User: My target is an acyl carrier protein from Micromonospora: MSSRLVRLVADVLALPVDQVDAQTGPATTAAWVSLRHLQIVAAVEDTYGIAITPREIRAVRSVADLRELLARRGIEE
My starting binder is a nanobody: QLQLVESGGGLVQAGGSMRLSCAASRNFFVYEMGWHRQAPGKQRELVAKIRRGSTDYADSVKGRFTISRDNTKNTVYLQMNSLKVEDTAVYYCAADNLYSGQTYWGQGTQVTVSS

The two are predicted to dock like this:
Amino acid sequence: MSSRLVRLVADVLALPVDQVDAQTGPATTAAWVSLRHLQIVAAVEDTYGIAITPREIRAVRSVADLRELLARRGIEE
Amino acid sequence: QLQLVESGGGLVQAGGSMRLSCAASRNFFVYEMGWHRQAPGKQRELVAKIRRGSTDYADSVKGRFTISRDNTKNTVYLQMNSLKVEDTAVYYCAADNLYSGQTYWGQGTQVTVSS
């Protein structure tokens, strides 16, 4: 079963969940355009109850980066 | 964090029509959006809900009410036709985050249907 983070990202990107993994990001995924990047960030903030800084937003290049960002806040994905 | 603001309510005669709007402060891609209502002395009940074009309605409003959304405006609508006195209620917009289970509510808008 895919993690909640992976399912969330797949949902925003409108992709089958099996096409989203830790390496999925703006550079590797045509659907992950700048508008969807901001939408993913907003969905993560709401779902996990966190605030993501502008510097962190610019630094996210993959689902793995989102997972690491959550881990630094004590949220395991 | 997600804020919902309803508008469009008011007084309308039975048989009339009214459209409610719910403006969301963010996109609602990961939310199931809906309208609920609460008449005086009654429990709040689901009226209609929508996710990605899939809709569902309470039996009491089928054929008379239509839920829709405009993703470019982050807005959900409830078109209410053939209004009846029993439709009188406070109407609430709701957003259910499908990944957290959190529900957000607007403050409500009054609809009063007079005969």
Where do they meet?

Expert: At a mostly helical site, where the target's acidic D11 and D46 accompany nonpolar L8, V12 and A43. All structures and binding effects here are predicted, not measured. Numbering is sequential along each chain, without an antibody scheme. Replacements are in the binder, and each trial is compared with the template, the best design so far.

User: Up, down or flat: how does Y99R affect binding?

Expert: Far down, in the prediction. Y99 in CDR3 lies against target R4, R7, L8 and D11, hydrogen-bonding to D11 and, through its own backbone, to R4. The variant has no reliable pose. Arginine probably loses the ring's packing while bringing positive charge near two target arginines.

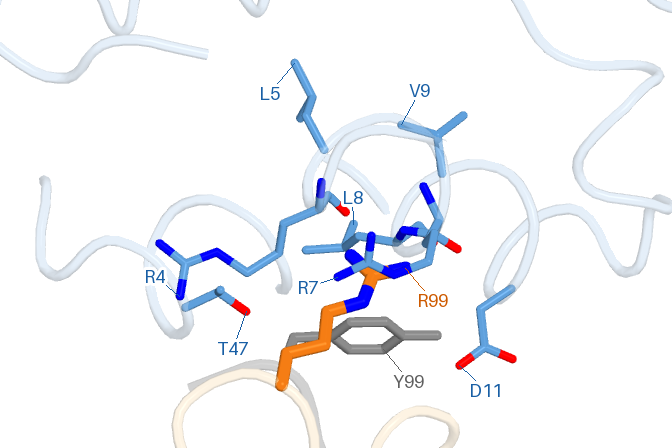
Y99R overlaid on the template's pose near target R4, R7, L8 and D11, with the old side chain gray, the new orange and the target blue. Only one of the repeated predictions is pictured each time, with dashes for its possible hydrogen bonds; a bond that most other predictions lack is treated as absent in the text.

User: Is N97A+S100Y tolerated without loss of affinity?

Expert: No, predicted affinity falls sharply. In CDR3, N97 hydrogen-bonds to target D46 and T47, and S100 rests on T47. The variant cannot be placed confidently. Alanine's inability to make those bonds or tyrosine's bulk could be responsible.

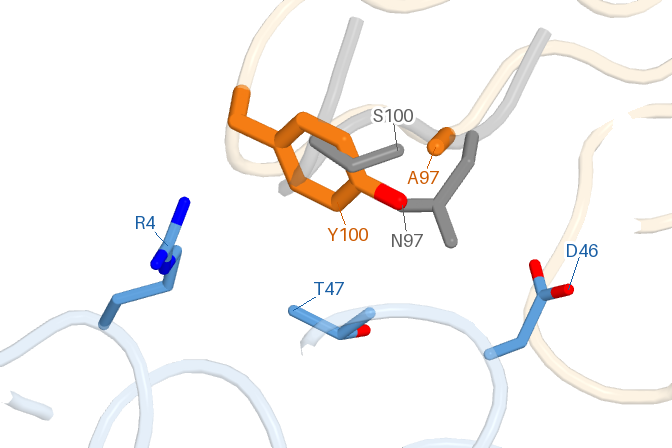
N97A+S100Y near target R4, D46 and T47.

User: If I introduce R52S, what happens?

Expert: Predicted binding stays about the same, and the template is kept. R52 in CDR2 forms a salt bridge with target D11 and hydrogen-bonds to its backbone. Serine makes no lasting contact, so those interactions appear dispensable.

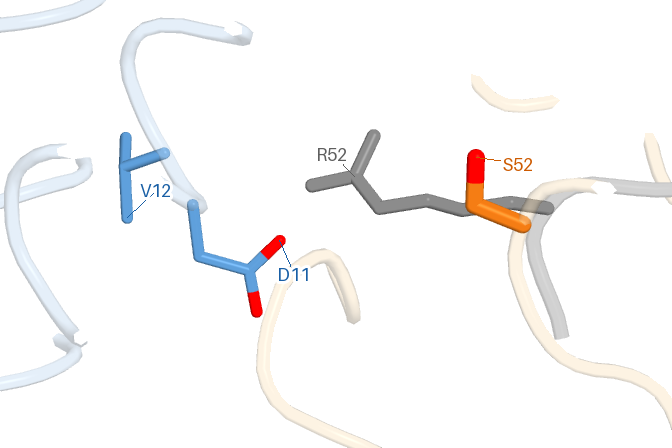
R52S beside target D11 and V12.

User: Up, down or flat for S100F+Y104F?

Expert: Steeply down, as modelled, with no dependable pose. Y104 in CDR3 packs against target D46 and hydrogen-bonds to it. Phenylalanine there lacks the hydroxyl, while a ring replacing S100 may crowd target T47.

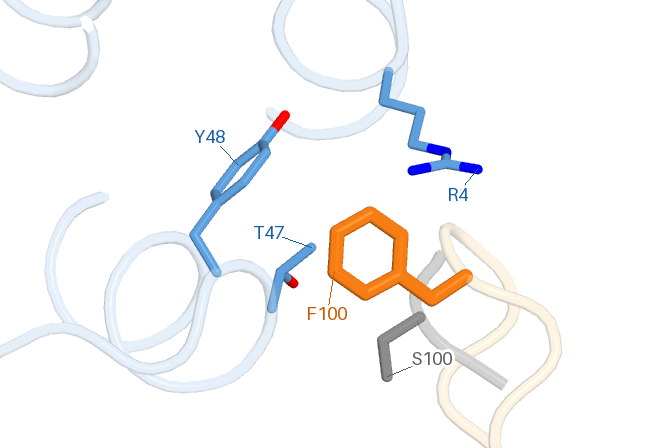
S100F near target R4, T47 and Y48.

User: Is F29T+S100Q tolerated?

Expert: No, computed affinity drops. F29 in CDR1 leans on target R36 and Q39. Threonine offers less packing surface, and glutamine may fit poorly beside target T47, but the new pose is too uncertain to tell.

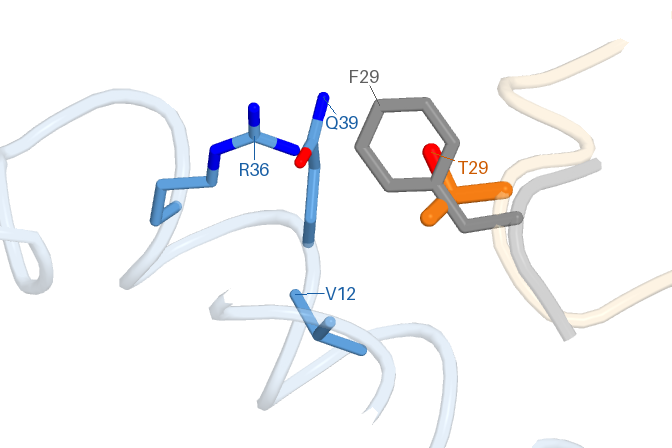
F29T near target V12, R36 and Q39.

User: What happens with R51Y+S54V?

Expert: Binding is predicted to decrease. In CDR2, R51 forms a salt bridge with target D11, whereas S54 has no stable contact. Losing the charge is a plausible cause, though the variant's placement is unresolved.

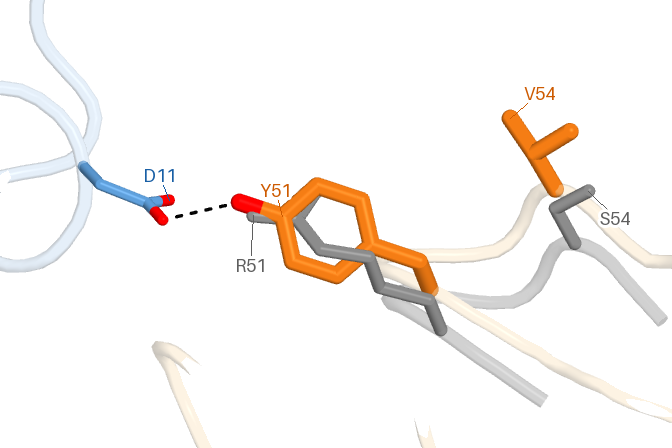
R51Y+S54V with target D11.

User: Does Y31K send binding up, down or neither?

Expert: Down, by prediction. Y31 in CDR1 hydrogen-bonds to target D46. Lysine could in principle pair with that acid, yet no convincing pose emerges, suggesting that opposite charge cannot substitute for tyrosine's shape.

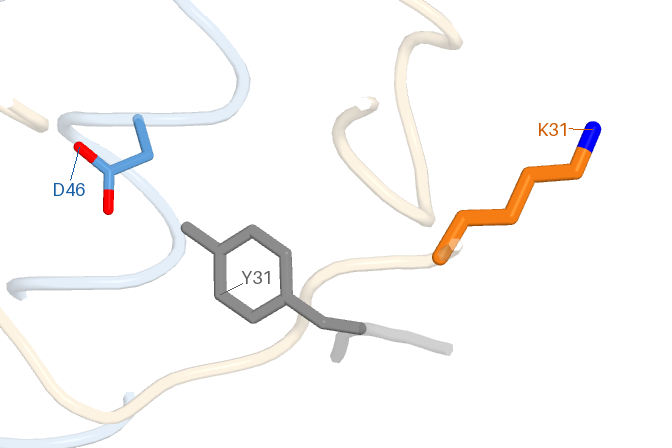
Y31K beside target D46.

User: Does affinity survive Y31F+N97V?

Expert: No, the predicted loss is large, and the pose is uncertain. Both new side chains lack the polar groups that bonded to target D46 and, for binder N97, to target T47. That probably leaves the acid short of partners.

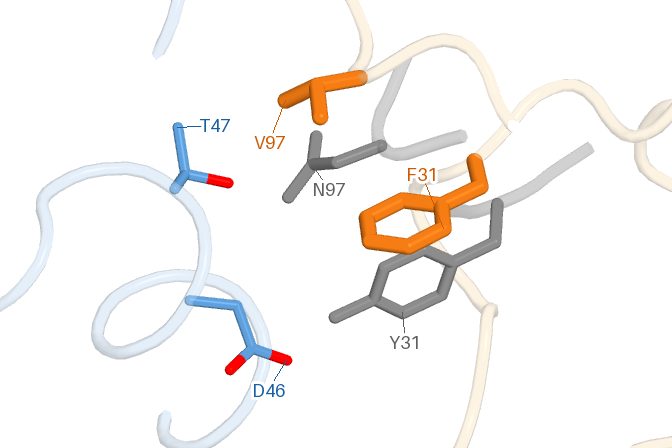
Y31F+N97V near target D46 and T47.

User: Suppose I introduce R26N+N27T?

Expert: Predicted binding increases, and this becomes the template. In CDR1, R26 rested on target A42 and N27 on target Q39. Now N26 has no persistent contact and T27 only grazes Q39, so the contacts do not explain the gain.

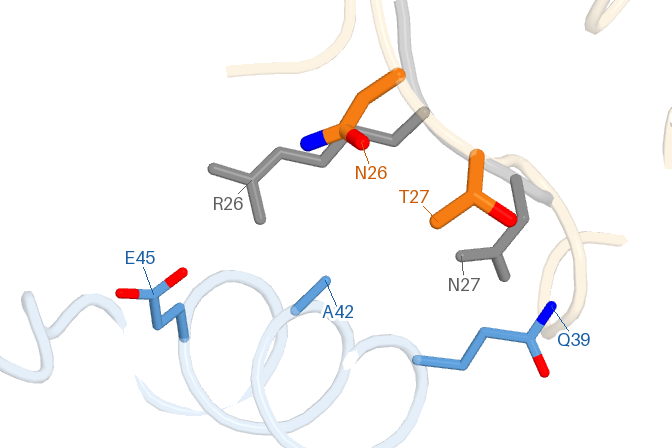
R26N+N27T near target Q39, A42 and E45.

User: Up, down or flat for R52N+T103E?

Expert: Down, as computed. Binder N52 hydrogen-bonds to target D11, but the salt bridges from both R52 and R51 disappear. CDR3 position 103 has no steady contact either way. Since R52S is tolerated, the lost R51 bridge or the added negative charge may matter more.

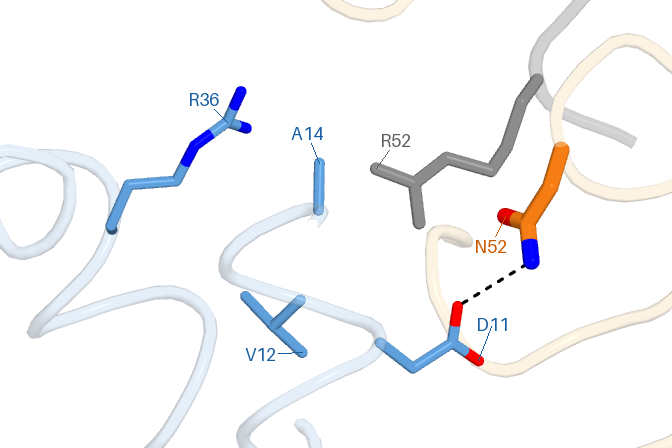
R52N near target D11, V12, A14 and R36.

User: Is F29I+N97H tolerated?

Expert: No, modelled affinity drops greatly. In the template, F29 touches target V12, R36 and Q39, while N97 bonds to target D46 and T47. The variant has no trustworthy pose, and this trial alone cannot separate the replacements.

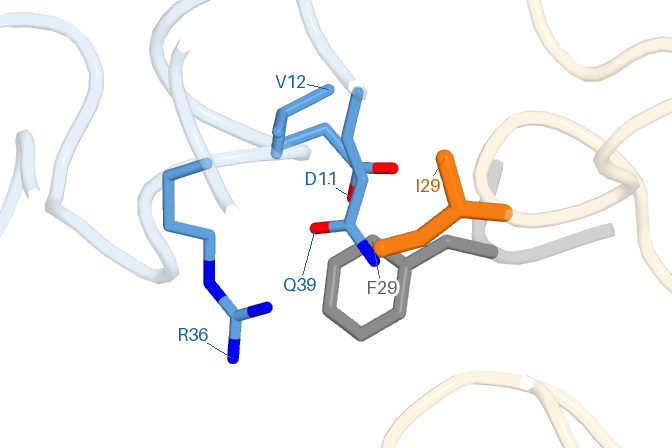
F29I near target D11, V12, R36 and Q39.

User: What happens if I make S100T+Y104S?

Expert: Expected binding decreases sharply, with no clear pose. Serine is probably too short to reproduce binder Y104's contacts with target D46, and threonine adds a branch beside target T47. Either could hurt.

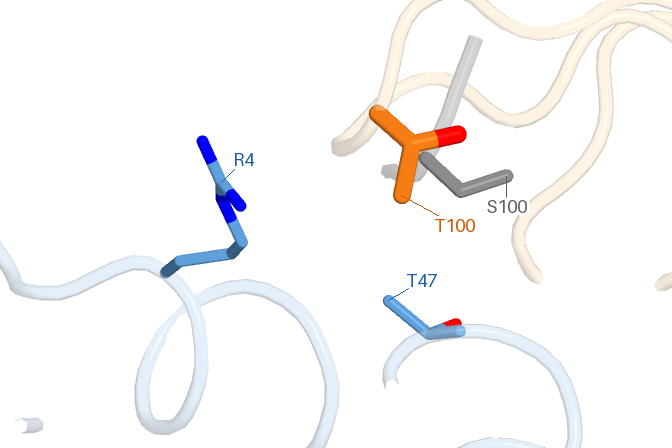
S100T beside target R4 and T47.

User: Which way does F29I+V30I move binding?

Expert: Up, in the prediction, and both replacements join the template. Binder I29 settles against target D11 and V12, leaving R36 and Q39, while I30 keeps valine's contact with target A43. These branched CDR1 side chains may fit the nonpolar surface better, though neither earns the credit alone.

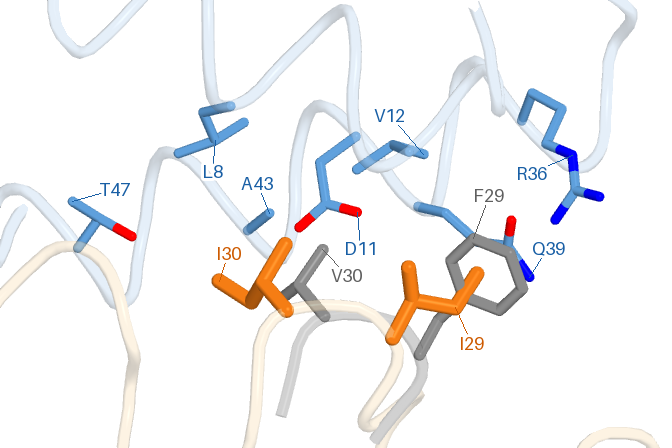
F29I+V30I among target D11, V12, R36, Q39 and A43.

User: Is R51Y tolerated by itself?

Expert: No, predicted affinity is lower. The salt bridge to target D11 gives way to a hydrogen bond, suggesting that the acid prefers a charged partner at this position.

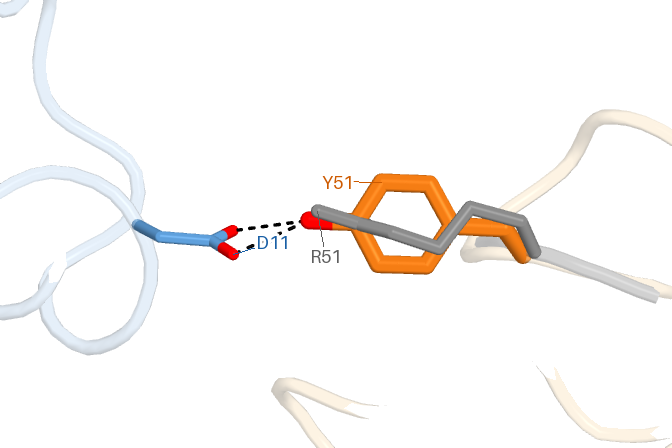
R51Y beside target D11.

User: What if I introduce N97S?

Expert: Computed binding decreases greatly. Asparagine's bonds to target D46 and T47 shrink to a glancing touch on D46. Binder R52 also loses its bond to target D11's backbone, and binder S100 leaves T47, so N97 may help seat the wider interface.

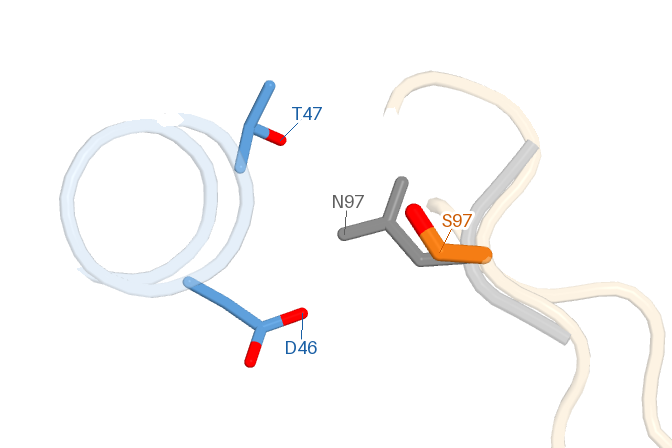
N97S near target D46 and T47.

User: Up, down or flat for Y99D+S100E?

Expert: Far down, as predicted, with no credible pose. Binder Y99 spanned target R4, R7, L8, D11 and T47, with S100 also on T47. The pair removes the ring and adds acids that target D11 and D46 may repel.

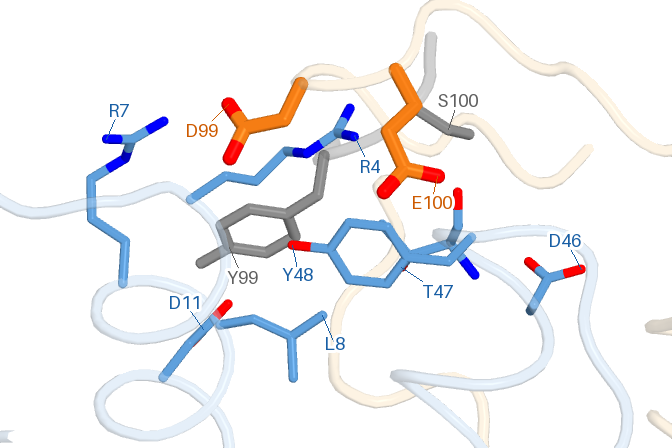
Y99D+S100E overlaid on the template's pose near target R4, R7, L8, D11, D46 and T47.

User: Is N97H alone tolerated?

Expert: No, the modelled loss is large, and the pose is unresolved. Histidine's ring probably cannot match asparagine's bonding geometry at target D46 and T47. This replacement could account for the earlier F29I+N97H result.

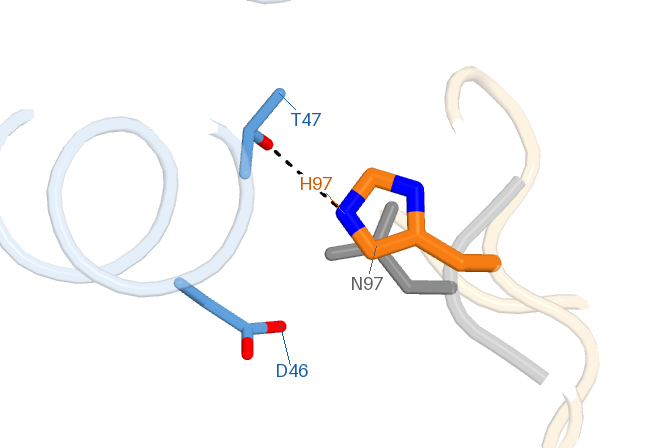
N97H beside target D46 and T47.

User: What happens on introducing I29F+R51Y?

Expert: Predicted binding decreases. Binder F29 returns from target D11 and V12 to R36 and Q39, and Y51 again trades the D11 salt bridge for a hydrogen bond. Restoring phenylalanine does not rescue R51Y.

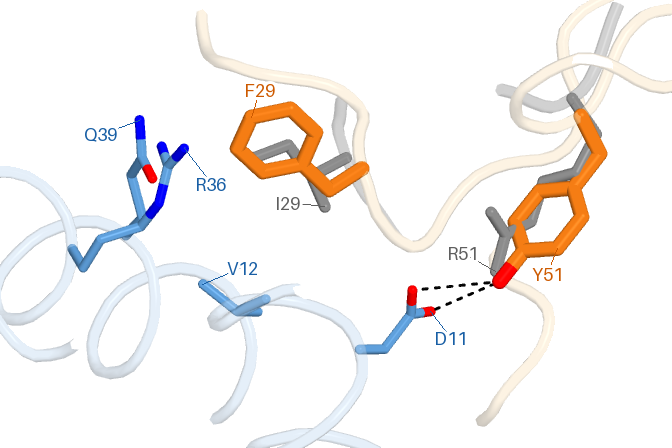
I29F+R51Y near target D11, V12, R36 and Q39.

User: Up, down or flat for N26R?

Expert: Up, by prediction, making this the template. Binder N26 only brushed target A42, whereas R26 forms salt bridges with target E45 and D46 and lies against D46. These apparently outweigh the loss of binder N97's and Y104's contacts with D46. The starting R26 lacked these bridges, so the neighboring replacements may have repositioned it.

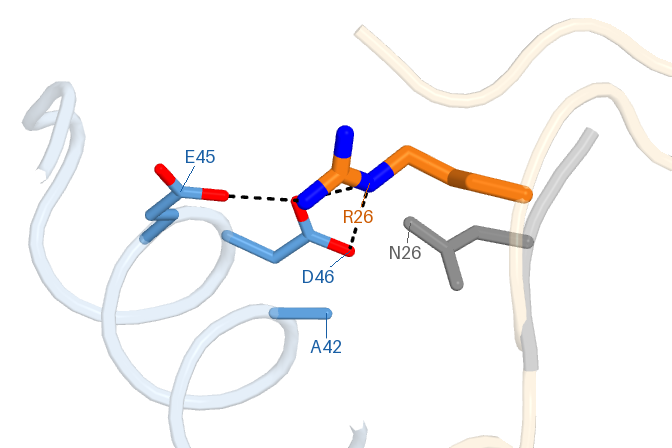
N26R near target A42, E45 and D46.

User: Which design is best overall?

Expert: That template, which differs from the start by N27T+F29I+V30I. It has a confidently modelled interface and far better predicted binding than the start: QLQLVESGGGLVQAGGSMRLSCAASRTFIIYEMGWHRQAPGKQRELVAKIRRGSTDYADSVKGRFTISRDNTKNTVYLQMNSLKVEDTAVYYCAADNLYSGQTYWGQGTQVTVSS

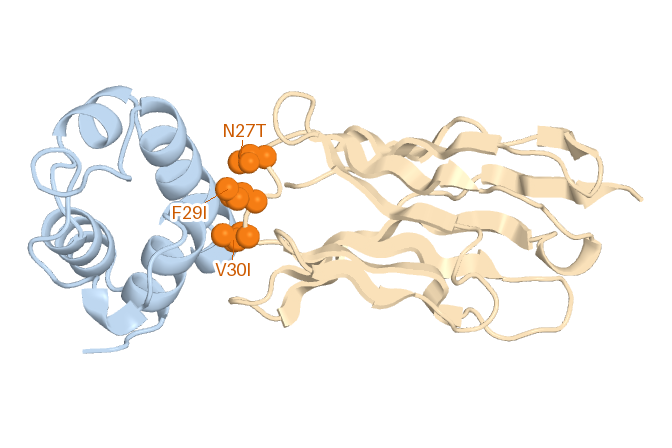
The final complex, with the target pale blue, the binder pale orange and the side chains of N27T+F29I+V30I as orange spheres.

User: What does this target want from a binder?

Expert: The predictions favor well-placed partners for its acids, supported by close packing. In the binder, that means tyrosine at 99 across the target's R4 to D11 stretch, arginine at 51 for target D11, and tyrosine at 31 for target D46. Asparagine is favored at 97, where it retains its bond to target T47.

In CDR1, they favor arginine at 26 reaching target E45 and D46, together with threonine at 27 and isoleucines at 29 and 30, which finally rest on target Q39 and A43. Binder R52 appears less important despite its salt bridge, perhaps because it sits near the like charge of target R36.

They disfavor charged substitutes for binder Y99 or Y31, tyrosine at 51, and every replacement tried for N97. Keeping the binder's small S100 and aromatic Y104 is prudent, although neither is ever changed alone.